The target is a ferritin-like domain-containing protein from Salinimicrobium.

Target sequence: MKTTRESAKERSHDQVVHCLQVLLEKNYDAAKDYKIAVERAENNDLKQFLKKQVVRRDHYTTELDKLIHSLNAKPKEKGSLTGSLHRTWLNLKSSIGKDTDQTLLKECLQGEKQSIEEYEDKLSKHKIPPHIKEVLQRQLKEMRSTYENVKSMEDIPTGQV

Starting minibinder: SEVERALERIAADLREIFADEPDAEVRRKLAIERRQLEELGPPPEVVRLMTQVLDDFAEERLN

The predicted pose of the binder on its target:
């Protein structure tokens, strides 16, 4: 018979694995979102910035894969249907609208904001082992920096383009 | 056309996302997305076209 302490450890382990799987899915969706944005971006500097975000998000998925494996679980290495439908609408919006780069910047801001909120939610609601917490906090810090960079790009006047 | 390419992307993503999923999960996730598609923000005609792609996939996979 399992003790109360043993049952609590199993629930905590399962919750940590679940948290990592949710964050992994979010990062797969984000990487795919940035790939579409790269294809649609018109300004070369923006295109290069977006390529860096694809690399960053792919790196997060690799780190999360390793953490999930270290917990003796199998990573769910795929995005969501919700993400696919969102990307499809984003692709259509950006292909037929004016000011494509502004549309992409707004979507990047929203995507980074949603990821930041998801990381903050998981870090605040769960007792995450210190070595995993350090990885997630570094990723979160980088996402906050990216959010501020994109926000500063959006503030640049667009009437001259 | 851009709309045709967008619809083909959804169809391709459905095949990838559900390649190893049991039919019960496919049914559940498609039902959820069907109900929430309007909140995504597209015009009603685009919602209708996206919904048709989901329905066609469901017919082929689950029947």
């Amino acid at each position: 018979m399992k003790t109360t302490r043993e049952s609590a450890k199993e629930r905590s382990h399962d919750q940590v694995v679940h948290c990592l799987q949710v964050l992994l899915e979010k990062n797969y969706d984000a990487a795919k979102d940035y790939k579409i944005a790269v294809e649609r971006a018109e300004n070369n500097d923006l295109k290069q910035f977006l390529k860096k975000q694809v690399v960053r998000r792919d790196h997060y998925t690799t780190e999360l894969d390793k953490l999930i494996h270290s917990l003796n679980a199998k990573p769910k290495e795929k995005g969501s249907l919700t993400g696919s439908l969102h990307r499809t609408w984003l692709n259509l919006k950006s292909s037929i609208g004016k000011d494509t780069d502004q549309t992409l910047l707004k979507e990047c801001l929203q995507g980074e904001k949603q990821s930041i909120e998801e990381y903050e939610d998981k870090l605040s609601k769960h007792k995450i082992p210190p070595h995993i917490k350090e990885v997630l906090q570094r990723q979160l810090k980088e996402m906050r920096s990216t959010y501020e960079n994109v926000k500063s790009m959006e503030d640049i006047p667009t009437g001259q383009v | 056309s851009e709309v045709e390419r967008a619809l083909e992307r959804i169809a391709a993503d459905l095949r990838e996302i559900f390649a190893d999923e049991p039919d019960a999960e496919v049914r559940r996730k498609l039902a959820i997305e069907r109900r929430q598609l309007e909140e995504l923000g597209p015009p009603p005609e685009v919602v209708r076209l996206m919904t048709q792609v989901l329905d066609d996939f469901a017919e082929e996979r689950l029947n």

All structures and effects on binding described here are computed, not measured.

In the binder, F18 rests against target L81, A19 has no stable partner, and E33 in helix 2 touches target L81, T82 and L85, hydrogen bonding to T82. What do F18Y, A19G and E33Q do?

Result: The candidate comes out behind the starting design in the prediction. It has no reliable placement on the target, so contacts cannot show which substitution is responsible.

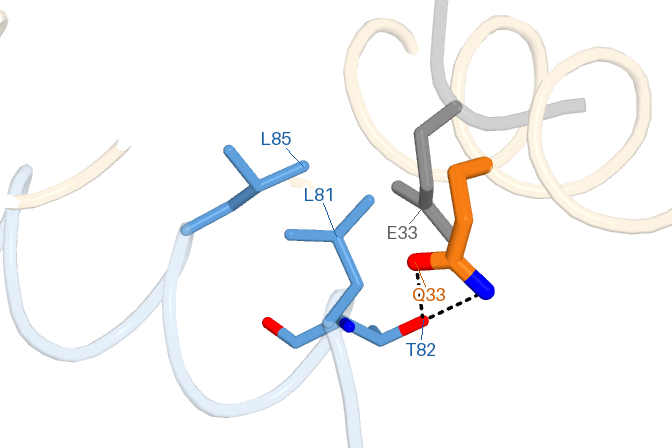
Binder E33Q beside target L81, T82 and L85, with the old side chain gray, the new one orange and target residues blue. The close-ups each come from a single predicted structure, whose polar contacts are dashed; the text counts only contacts that most of the models share.

Binder L40 ends helix 2 against target L85, H86 and W89, and P42 in the following loop also meets W89. R9 makes no lasting contact. How do R9Y, L40D and P42F fare?

Result: They are predicted to weaken binding, and no clear pose emerges. Aspartate plausibly suits this largely nonpolar patch poorly, though its effect is not isolated.

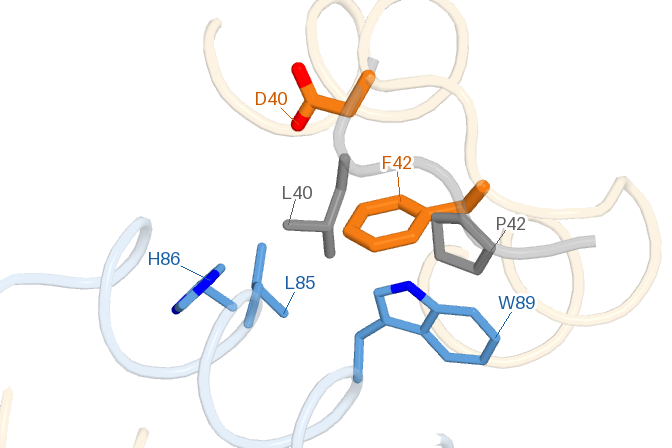
Binder L40D and P42F laid onto the earlier pose, with target L85, H86 and W89.

Along binder helix 1, A6 touches target L92, D13 hydrogen bonds to target S84, and L14 meets target L81. What follows from A6E, D13T and L14N?

Result: The candidate is far less likely to bind, by the model, which cannot place it reliably. Adding charge beside L92 or disturbing the S84 bond may contribute.

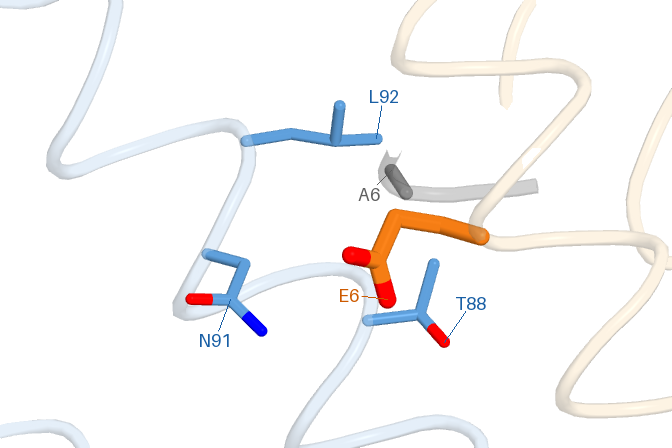
Binder A6E with target T88, N91 and L92.

V46, in binder helix 3, has no consistent contact with the target. Does V46L matter?

Result: It is predicted to improve binding, and this candidate becomes the best design so far. L46 lies against target W89 and L92, while binder M50 trades target T88 for L85. Leucine's extra carbon probably lets it cover a hydrophobic surface beyond valine's reach.

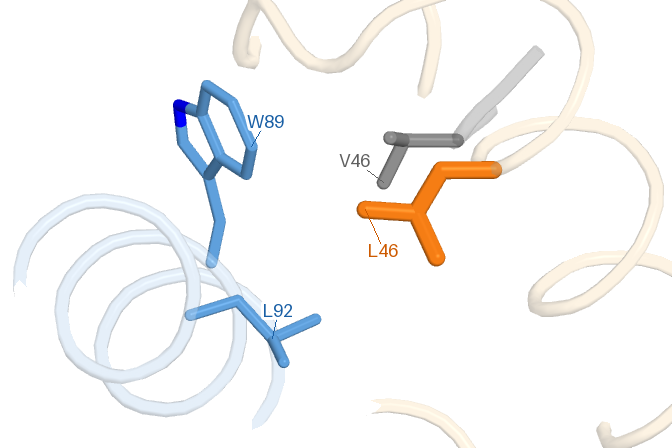
Binder V46L with target W89 and L92.

With L46 in place, binder loop residue E21 forms salt bridges with target K76 and K78, while R9 and Q36 lack regular partners. What is expected of R9Y, E21D and Q36N?

Result: They are expected to hurt. D21 only grazes K78, and the other two positions remain unengaged. The shorter aspartate keeps the charge but probably reaches the lysines less well.

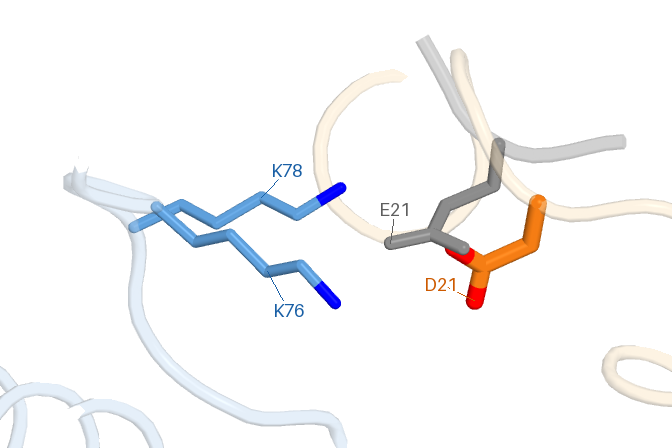
Binder E21D with target K76 and K78.

Binder I17 and F18 both lean on target L81, and I17 makes a backbone hydrogen bond to target K78. L40 covers target L85, H86 and W89. What happens with I17M, F18E and L40R?

Result: The candidate falls far behind in the prediction, without a dependable pose. A likely cause is that two hydrophobic contact residues become charged, and charges are costly to bury.

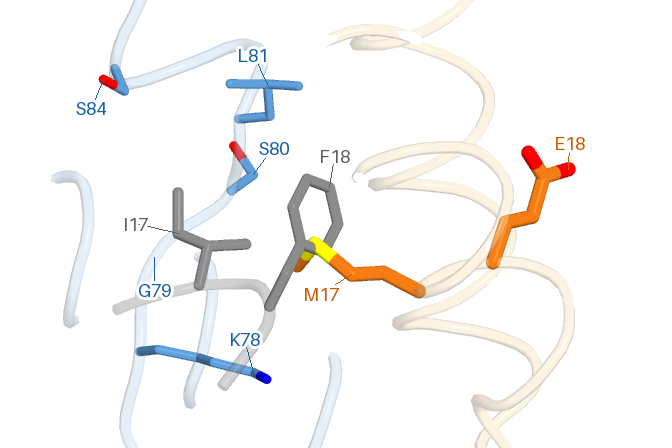
Binder I17M and F18E laid onto the earlier pose, with target K78, G79, S80, L81 and S84.

In the binder's loops, E21 pairs with target K76 and K78, and P42 and P43 sit against target W89. How does the design respond to E21Y, P42I and P43V?

Result: The set is predicted to impair binding. The binder docks differently, with Y21 brushing target I96 and K98, I42 on target T88, and V43 free. Losing the salt bridges and the proline rings beside tryptophan may undermine the earlier arrangement.

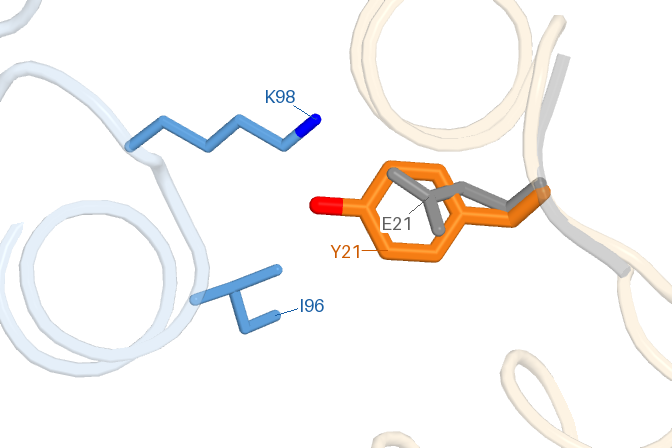
Binder E21Y near target I96 and K98, with the old binder laid onto the new pose.

Binder F18 touches target L81, E33 spans target L81, T82 and L85, and L46 meets target W89 and L92. Where do F18K, E33D and L46N leave the design?

Result: By the model, it is much less likely to bind, and its position is uncertain. Lysine and asparagine probably remove hydrophobic cover from both ends of the site.

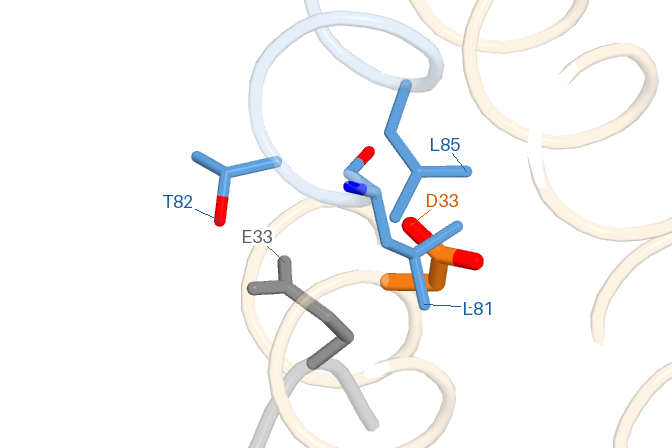
Binder E33D laid onto the earlier pose, with target L81, T82 and L85.

Binder E33 hydrogen bonds to target T82 beside L81 and L85, whereas R9 and E59 hold no stable contacts. What about R9K, E33A and E59R?

Result: The candidate comes out ahead in the prediction, and all three substitutions are carried forward. A33 touches only L81, while K9 and R59 stay unengaged. Binder Q36 now hydrogen bonds to T82, and L40 exchanges its packing against target W89 for a backbone hydrogen bond. Removing a charge beside two leucines may help, but alanine cannot be credited alone.

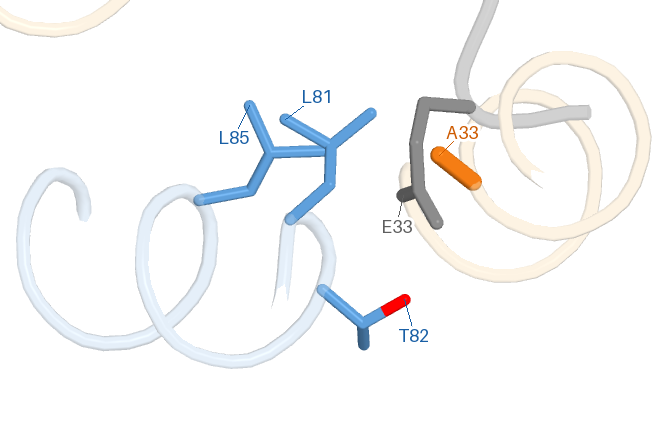
Binder E33A with target L81, T82 and L85.

Binder D13 hydrogen bonds to target S84, L30 skims target L81, and P42 rests on target W89. What is the effect of D13N, L30I and P42F?

Result: Binding is predicted to weaken sharply. In an altered pose, N13 hydrogen bonds to target W89 and K93, F42 meets target T88 and N91, and I30 has no firm contact. The new interactions apparently do not make up for the old ones.

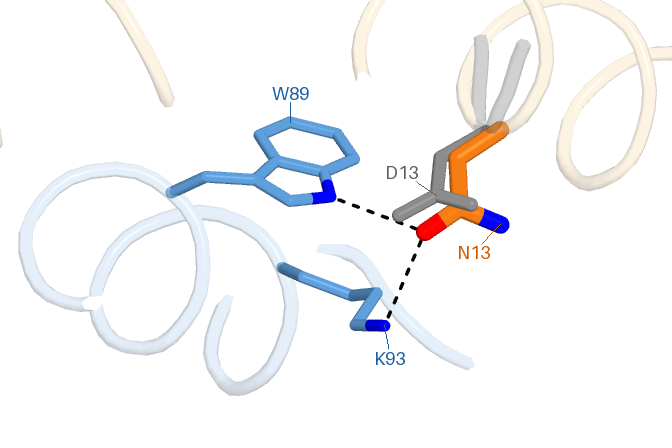
Binder D13N near target W89 and K93, with the old binder laid onto the new pose.

Binder E2 now hydrogen bonds to target S95, I17 engages target K78 and L81, and M50 touches target L85. How do E2Q, I17V and M50L compare?

Result: The prediction is about level, so the best design so far stays. Yet the pose changes: Q2 grazes target T82, V17 meets target K93 and I96, and L50 touches target L85 and T88. The tie therefore says little about whether these residues suit the earlier pose.

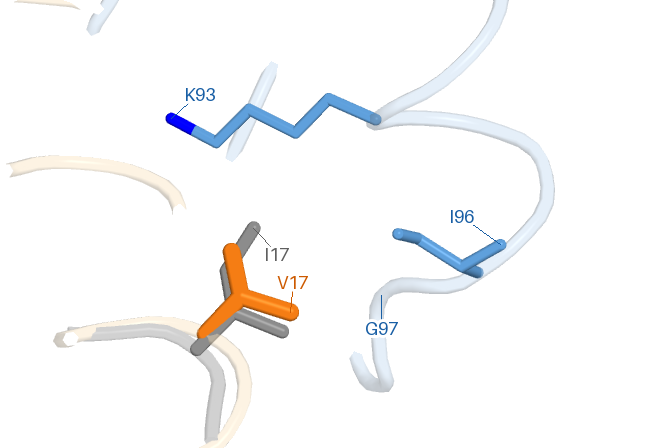
Binder I17V near target K93, I96 and G97, with the old binder laid onto the new pose.

Binder I17 contacts target K78 and L81, K29 lightly touches target E25 and L81, and P43 lies on target W89. What comes of I17N, K29L and P43V?

Result: They are expected to hurt greatly. The binder shifts, leaving N17 just within reach of target W89 and K93, L29 against target I96, and V43 without a partner. Lost nonpolar contacts at both L81 and W89 could explain this.

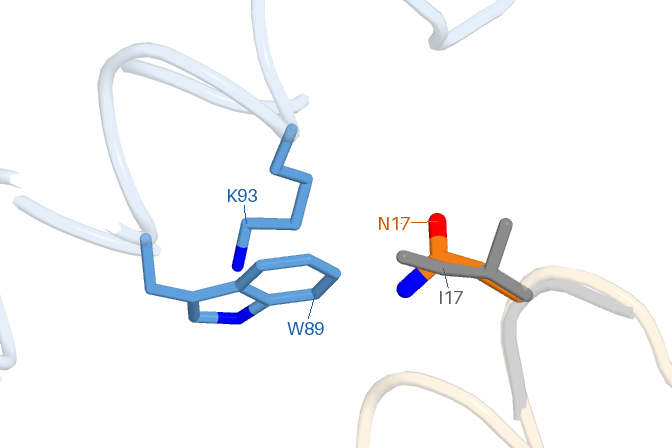
Binder I17N near target W89 and K93, with the old binder laid onto the new pose.

In the binder loop after helix 2, G41 brushes target W89 and P42 presses against it. K29 has only glancing contact with target E25 and L81. What do K29V, G41L and P42M bring?

Result: They are predicted to impair binding severely, and no convincing pose is found. Glycine and proline favor unusual backbone shapes, so replacing both may distort the turn facing W89.

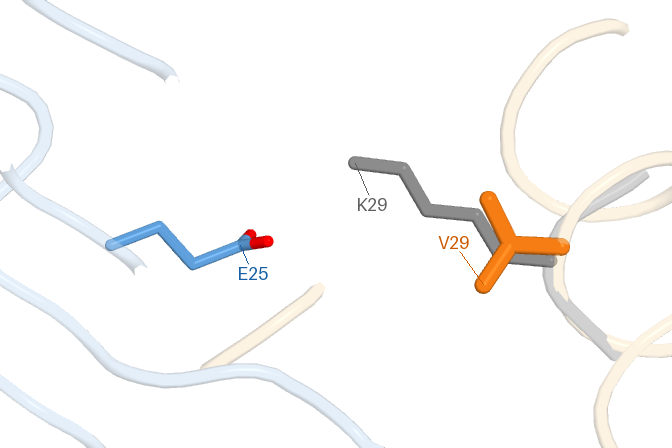
Binder K29V laid onto the earlier pose, with target E25.

Binder I17, A33 and, marginally, L30 surround target L81, with I17 also bonding to target K78. How does a candidate with I17W, L30Q and A33D do?

Result: It comes out far behind in the prediction, with its placement unresolved. Tryptophan may crowd the site, while aspartate returns a negative charge to the neighborhood of L81.

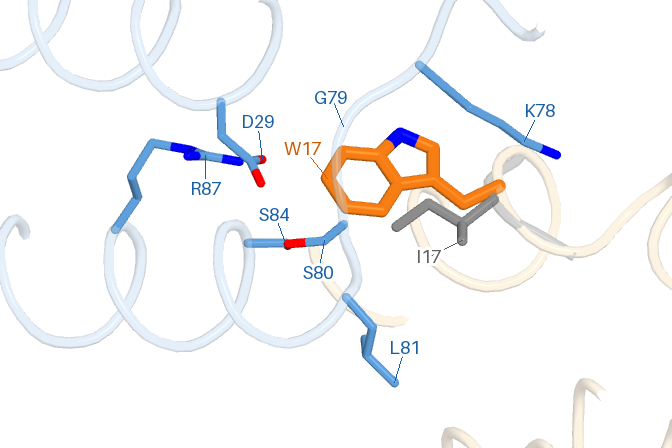
Binder I17W laid onto the earlier pose, with target residues including K78, S80, L81 and S84.

Binder A6 touches target L92, E21 forms a salt bridge with target K78, and L40 contacts target L85, H86 and W89. What is predicted for A6V, E21K and L40F?

Result: The model makes this candidate less likely to bind. It sits differently, with V6 on target T82 and L85, F40 on target N91 and L92, and K21 unpaired. Charge reversal near K78 or the added bulk may disfavor the earlier fit.

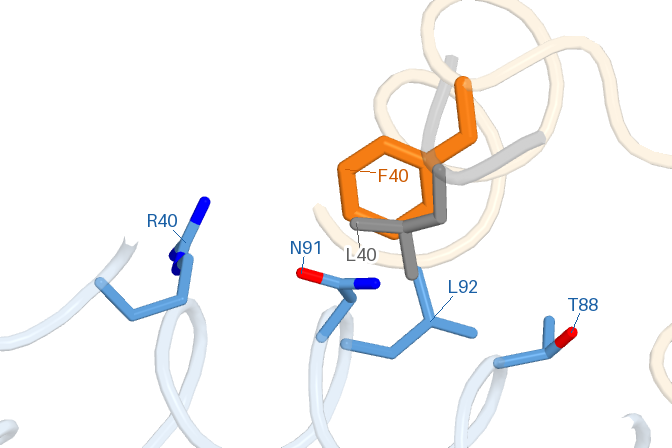
Binder L40F near target R40, T88, N91 and L92, with the old binder laid onto the new pose.

Binder A33 meets target L81, L30 just reaches it, and P42 lies against target W89. What happens with L30F, A33H and P42F?

Result: A large weakening of binding is predicted, with no trustworthy pose. Three bulkier side chains may overfill the interface, but there are no contacts to confirm this.

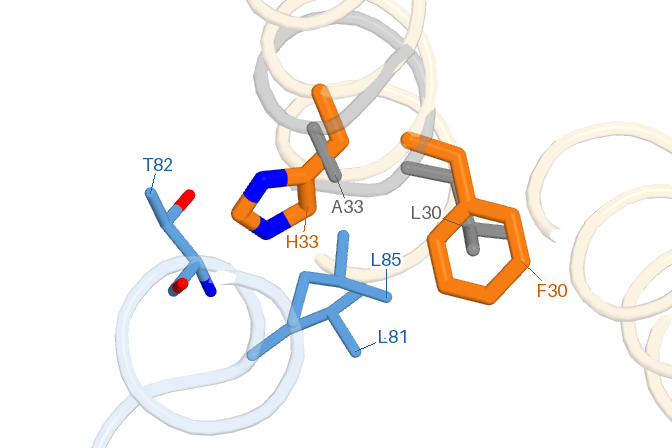
Binder A33H and L30F laid onto the earlier pose, with target L81, T82 and L85.

Binder L40 nestles against target L85 and H86 and has a backbone hydrogen bond to W89. What does L40M do alone?

Result: Predicted binding is essentially unchanged, and leucine stays. M40 keeps those contacts and adds target T82, suggesting that a flexible hydrophobic chain of similar size can do the same job.

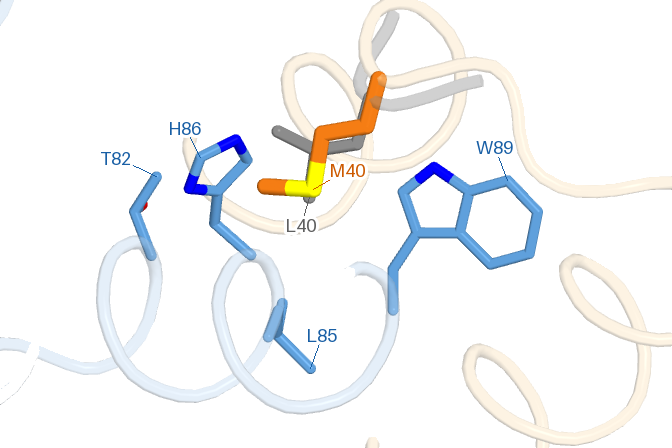
Binder L40M with target T82, L85, H86 and W89.

Binder A6 contacts target L92, L14 contacts target L81, and L49 in helix 3 has no persistent partner. How do A6G, L14Q and L49R fare?

Result: They are predicted to strengthen binding and are all kept. G6 grazes target T88, Q14 still meets L81, and R49 remains unengaged. Binder V3, I17 and L54 gain contacts with target L92, S80 and L85, respectively, while the hydrogen bonds from E2 to target S95 and Q36 to target T82 disappear. The helices may settle more snugly, though no single substitution clearly explains the gain.

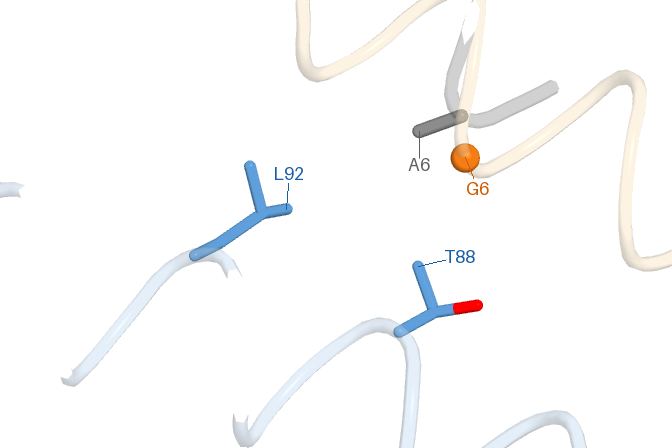
Binder A6G with target T88 and L92.

Binder E2 now forms a salt bridge with target R40 and touches L92. E16 skims target K78, and L40 covers target L85, H86 and W89. What follows from E2F, E16D and L40N?

Result: The candidate lands far behind in the prediction. F2 lies against target R40, N91, L92 and S95, and D16 makes a backbone hydrogen bond to K78 as binder I17 loses its own. N40 holds no stable contact. Losing the leucine's packing and the salt bridge probably outweighs what phenylalanine adds.

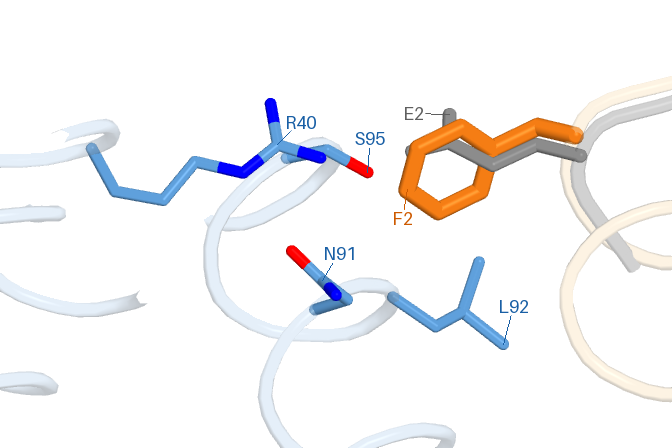
Binder E2F with target R40, N91, L92 and S95.

The best design overall carries A6G, R9K, L14Q, E33A, V46L, L49R and E59R. It comes out far ahead of the start in the prediction, with a confidently modelled interface.

Final sequence: SEVERGLEKIAADQREIFADEPDAEVRRKLAIARRQLEELGPPPELVRRMTQVLDDFARERLN

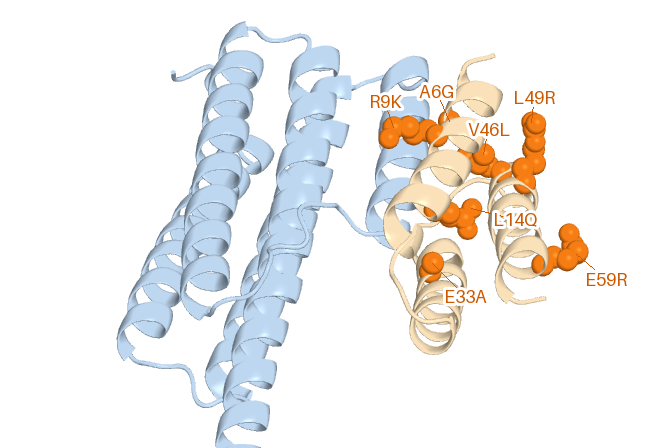
The final complex, with the target pale blue, the binder pale orange and side chains that differ from the start as orange spheres.

The predictions favor a binder that covers the target's helical stripe of L81, L85, T88, W89 and L92 with mostly nonpolar side chains. Binder I17, F18 and a small A33 gather around L81, where glutamine at position 14 is also accommodated. I10, M50 and L54 cover target L85, together with leucine or methionine at position 40. The binder's P42 and P43 meet W89, and L46, the only substitution shown to improve the prediction alone, links W89 and L92. At the edges, the favored design pairs binder E2 with target R40 and D13 with target S84, and keeps the backbone hydrogen bond between I17 and target K78.

The predictions argue against charged or strongly polar residues at binder positions 18, 40 and 46, bulky rings at 17 and 33, aspartate at 33, and replacing E21 or the loop prolines. These cautions come from combined substitutions, so each remains an inference.